Edits to a nanobody against mitochondrial glutaredoxin-2

Target, mitochondrial glutaredoxin-2: MASPKAVEVKNLISSDKVVIFSKTYCPYCKLAKEIFDKLKENYTAIELDLRDDGEEIQGILGEITGAKTVPRVFVKGNCLGGGSDVKTLYEKGELKTLVDA

Starting nanobody, numbered sequentially rather than by an antibody scheme: QVQLVESVGGLVQPGDSLRLSCAASGPIFYTNNMAWFRQVPGKEREFVSHINILGDTKYADSVEGRFTISRDSAKRTVYLQMNTLAPEDTAAYYCAAVLSAQKGDRLIFIIRSWGQGTLVTVSS

All structures and changes in binding described here are computational predictions, not experimental observations.

The first trial, S100Y in the nanobody's CDR3, was predicted to be harmful. Like serine, tyrosine made a backbone hydrogen bond to target N78, so its ring added no contact of its own. Binder K103 reached target A101, while binder I110 lost target L98. The starting design remained the baseline.

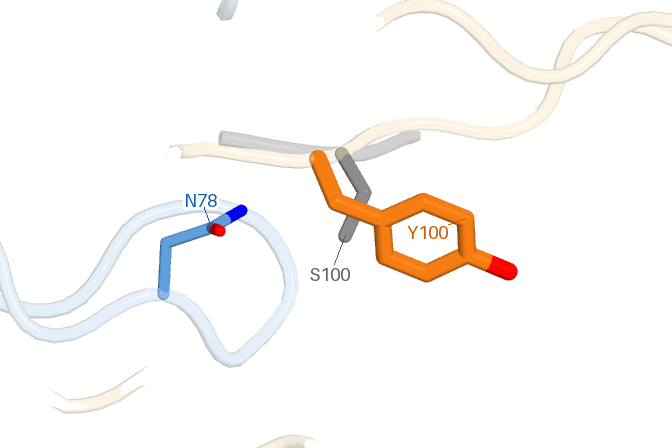
S100Y beside target N78, with the old side chain in gray, the new one in orange and target residues in blue. Each close-up shows one of several predicted models, with close polar atoms joined by dashes; only those that persist from model to model count as bonds in the text.

With R112Y, also in CDR3, the modelled interface deteriorated sharply. The arginine had formed a salt bridge with E94 on a target helix, and the variant could not be placed reliably. Tyrosine has no positive charge to offer the carboxylate, which probably accounts for the loss.

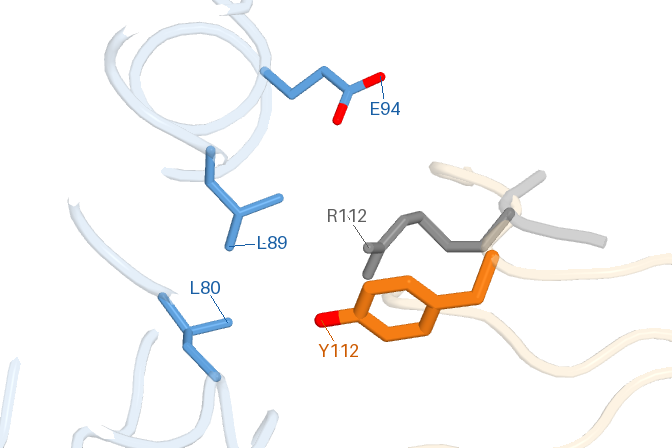
R112Y with target L80, L89 and E94.

The CDR2 edit I53W weakened the modelled interaction. Tryptophan kept isoleucine's contact with target I64, reached I13 and hydrogen-bonded to the backbone of G77, while binder T31 met target C79. However, binder L54 lost target I13, and the salt bridge from R112 to target E94 disappeared. Accommodating the bulky ring may have cost more than its new contacts were worth.

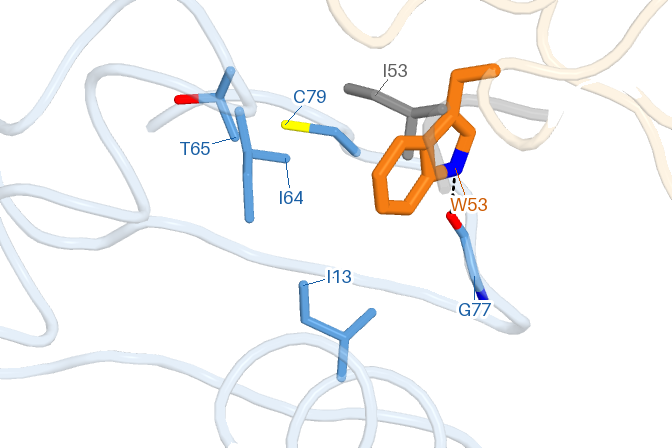
I53W with target I13, I64, T65, G77 and C79.

S100G was predicted to destabilize the complex severely, and no dependable binding arrangement emerged. Glycine could in principle make serine's backbone bond to target N78, but its flexibility may have left the loop less able to hold that geometry.

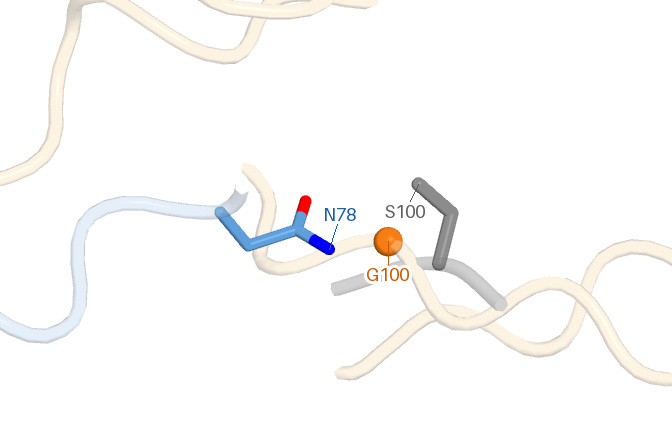
S100G beside target N78.

Next came Y30F in CDR1 together with L54F in CDR2, and the modelled interface improved. F30 lay against target T65 and G66 just as tyrosine had. F54 retained leucine's contacts with target K10 and I13 and extended to I64, and binder D56 gained a salt bridge with K10. A broad nonpolar ring plausibly suits these helical isoleucines and the hydrocarbon stem of the lysine, although neither edit was tested alone. Both entered the baseline.

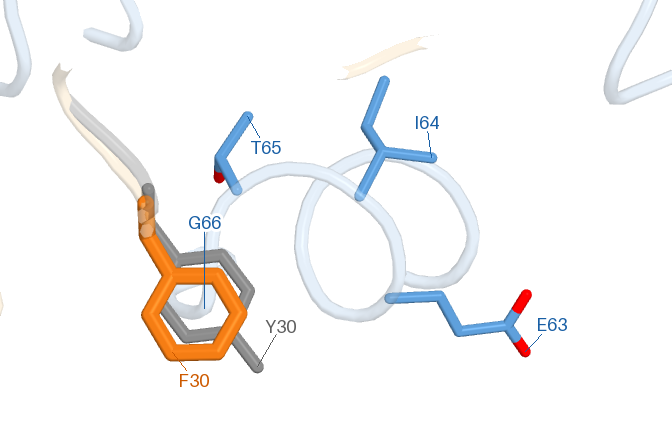
Y30F with target E63, I64, T65 and G66.

Pairing D56S in CDR2 with I110V in CDR3 made the modelled interaction weaker. Uncharged serine gave up the salt bridge to target K10 and found no lasting partner. Valine, one carbon smaller than isoleucine, still met target E94 and T97 but no longer L98. Either loss could have contributed.

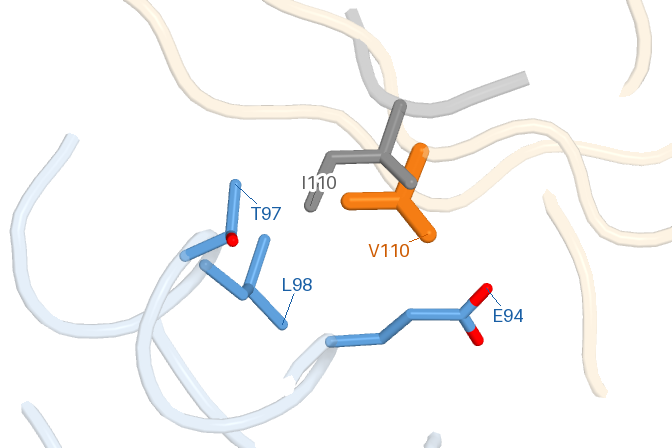
I110V with target E94, T97 and L98.

N33R in CDR1 was predicted to be very harmful. Asparagine had hydrogen-bonded to target N78, whereas arginine only grazed it, and a contact gained between binder I53 and target I64 did not compensate. A short amide apparently fits this spacing better than a long, charged side chain.

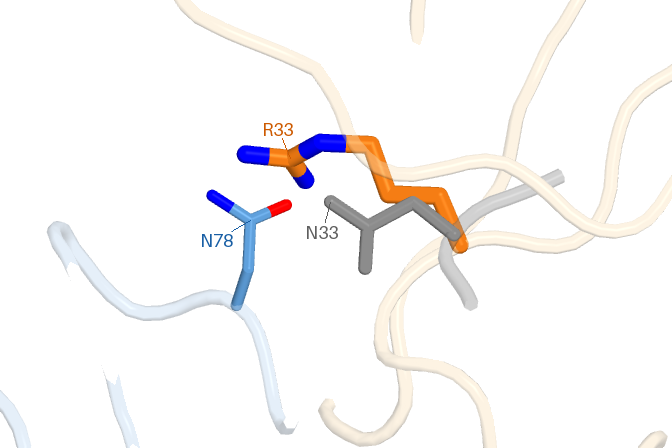
N33R beside target N78.

When F30T was combined with I110Y, the modelled interface deteriorated greatly. The small threonine made no persistent contact where phenylalanine had covered target T65 and G66. Tyrosine at 110 kept target L98 but lost E94 and T97. Packing thinned at both sites, so the blame cannot be assigned to one.

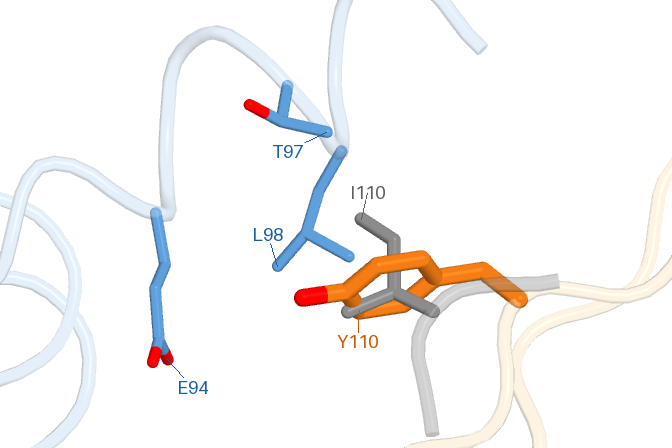
I110Y with target E94, T97 and L98.

The pair I53L and L99G was predicted to destabilize the complex greatly, leaving its arrangement uncertain. In the baseline, I53 only brushed target I64, F74 and C79, but L99 in CDR3 rested against N78, L80, L89 and L98. Removing a side chain from that leucine-rich patch seems the likelier cause, though the trial did not separate the edits.

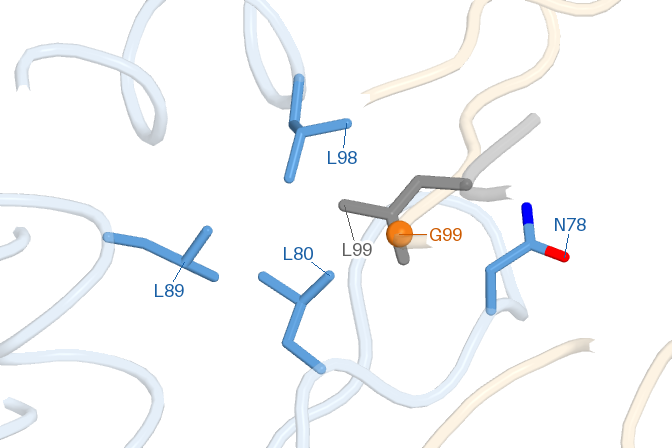
L99G with target N78, L80, L89 and L98.

F30Y with F54P made the modelled interaction much weaker, and the nanobody had no reliable position on the target. Tyrosine at 30 had already lain against target T65 and G66 in the starting design, so suspicion falls on proline. It would constrain the CDR2 backbone and remove the ring that spanned target K10, I13 and I64, but it was not tested alone.

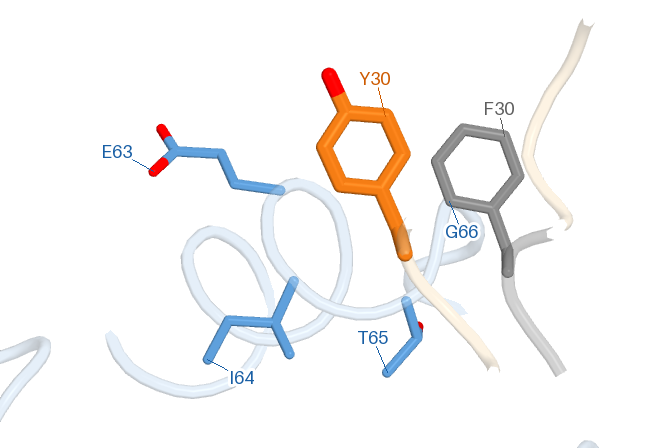
F30Y with target E63, I64, T65 and G66.

L99Y was predicted to stabilize the complex. Tyrosine met the same target residues as leucine, N78, L80, L89 and L98, while binder I110 lost its contact with target E94. The contacts alone do not explain the gain, although a larger, flatter side chain may cover the nonpolar patch more fully. The edit was carried forward.

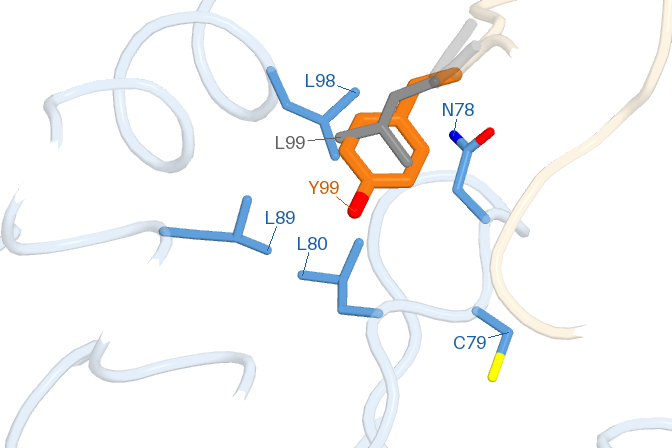
L99Y with target N78, C79, L80, L89 and L98.

The modelled interaction grew stronger with A101V in the nanobody's CDR3. The alanine had scarcely reached target K76 and the target's own A101, and valine settled against both, although binder I108 lost target A101. The added methyl groups probably filled spare room beside these loop residues. V101 joined Y99 in the baseline.

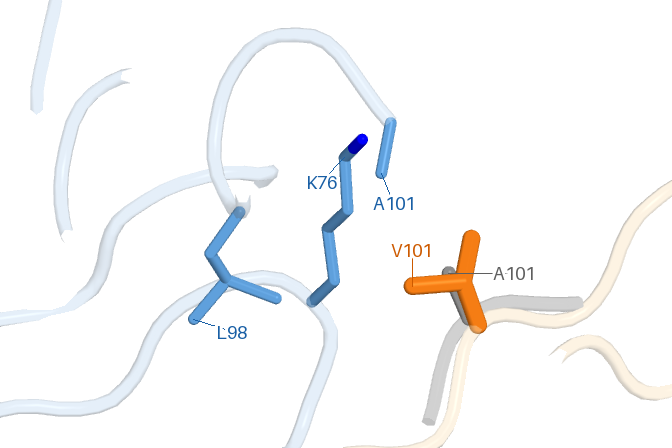
Binder edit A101V with target K76, L98 and A101.

Combining F54L with S100V was predicted to be strongly harmful. Leucine kept target K10 and I64 but lost I13, while valine preserved the backbone bond to target N78. The reduced packing at 54 may have mattered, but so may the loss of serine, whose earlier replacements had each fared poorly.

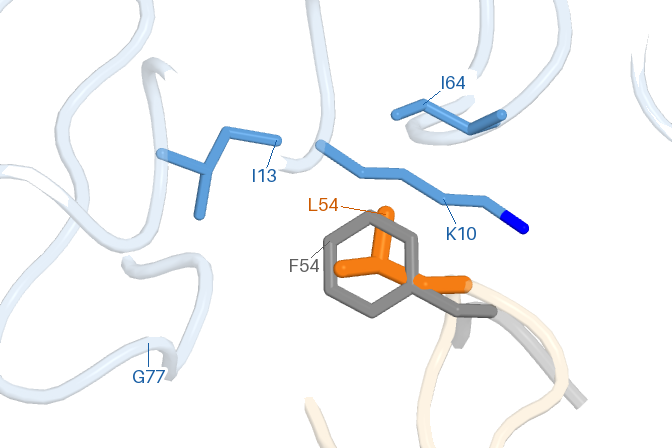
F54L with target K10, I13, I64 and G77.

After Y99S and K103L, both in CDR3, the modelled interface deteriorated markedly, and no trustworthy placement was found. In the baseline, Y99 lay against target N78, L80 and L98, and K103 hydrogen-bonded to the backbone of target A101. Serine offers little nonpolar surface, and leucine's side chain cannot donate a hydrogen bond, so either edit could have been responsible.

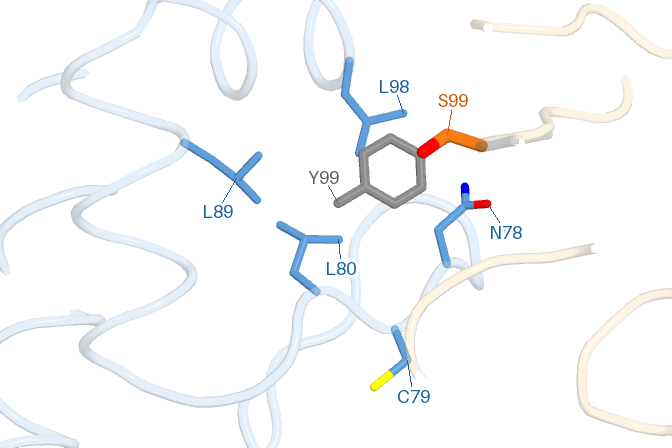
Y99S, with the variant laid onto the earlier design's pose, beside target N78, C79, L80, L89 and L98.

S100N weakened the modelled interaction greatly. The backbone bond to target N78 survived, and binder I110 lost target T97, a small change that hardly explains the outcome. Since larger, smaller and polar replacements had all done worse, serine may support the local loop shape in a way that its target contacts do not reveal.

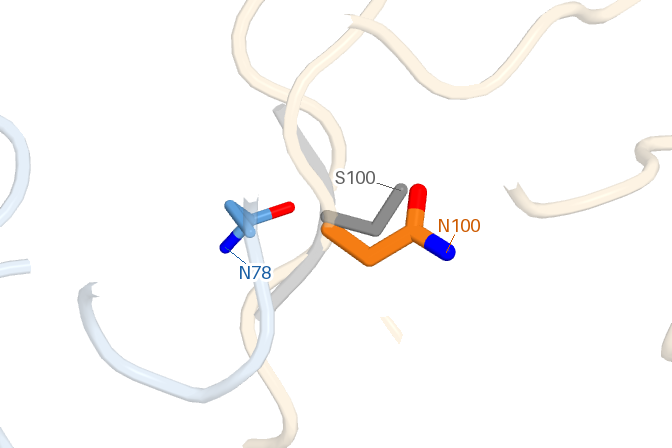
S100N beside target N78.

D56F together with I110R was predicted to destabilize the complex severely, and the binding geometry became uncertain. Phenylalanine could not replace aspartate's salt bridge to target K10, and arginine put a charge where isoleucine had nestled against target T97 and L98. Both are plausible liabilities, but their effects were not separated.

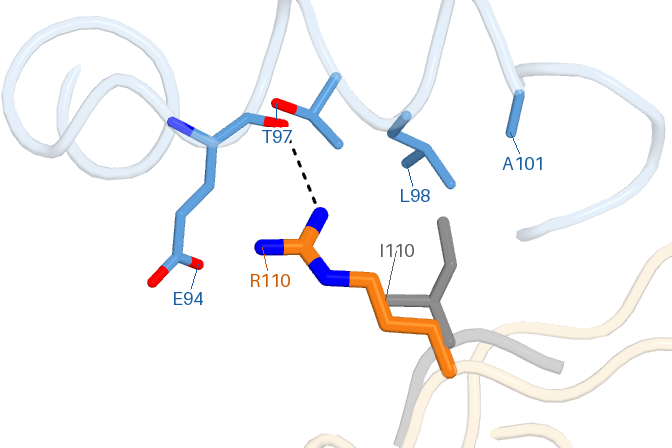
I110R with target E94, T97, L98 and A101.

With T31W in CDR1, the modelled interface deteriorated. Threonine had only skimmed target C79 and G81, whereas tryptophan lay against T65 and made a backbone-to-backbone hydrogen bond with it. Binder F30 gained target L80 and G81 but lost G66, binder I110 lost target T97, and the salt bridge from R112 to target E94 broke. As with I53W, a large ring seems to have gained local contacts by disturbing others.

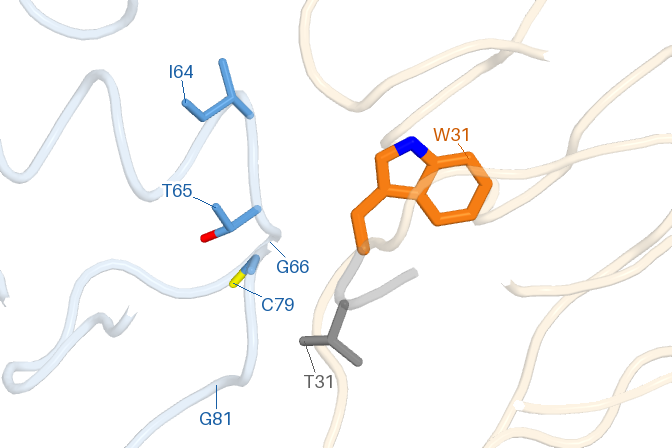
T31W with target I64, T65, G66, C79 and G81.

The best design carried Y30F, L54F, L99Y and A101V. Its modelled interaction was much stronger than that of the starting nanobody, and its interface was predicted with confidence.

Final nanobody: QVQLVESVGGLVQPGDSLRLSCAASGPIFFTNNMAWFRQVPGKEREFVSHINIFGDTKYADSVEGRFTISRDSAKRTVYLQMNTLAPEDTAAYYCAAVYSVQKGDRLIFIIRSWGQGTLVTVSS

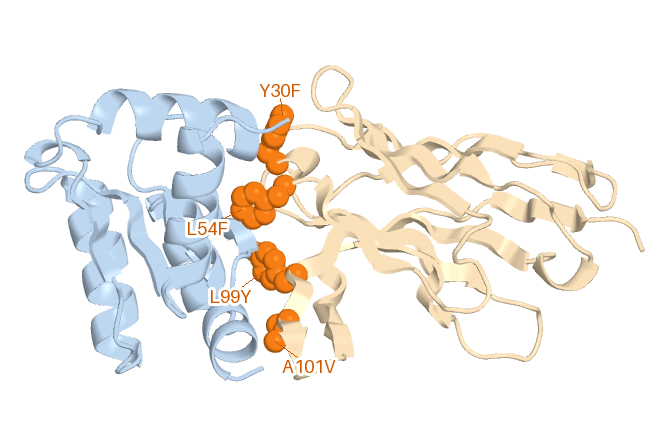
The final complex, with the target in pale blue, the binder in pale orange and the side chains that differ from the start as orange spheres.

Against this target, the predictions favor nonpolar packing supported by well-matched polar contacts. The clearest preferences are for tyrosine at binder 99, over target N78, L80 and L98, and valine at binder 101, against target K76 and A101. Phenylalanines at 30 and 54, favored as a pair, cover target T65 and G66 and target K10, I13 and I64, respectively. Isoleucine at 110 suits target T97 and L98, although it was only ever replaced alongside another edit.

Among the polar positions, the predictions favor keeping binder N33 and S100 for hydrogen bonds to target N78, and a positive R112 opposite target E94. A negative D56 opposite target K10 and a hydrogen-bonding K103 near the backbone of target A101 also appear worth keeping, on the weaker evidence of paired edits. The predictions disfavor replacing S100, lengthening N33 to arginine and, less certainly, shrinking the side chains at 30, 54 or 99. They also disfavor tryptophan at 31 or 53, where new contacts came with the loss of established ones.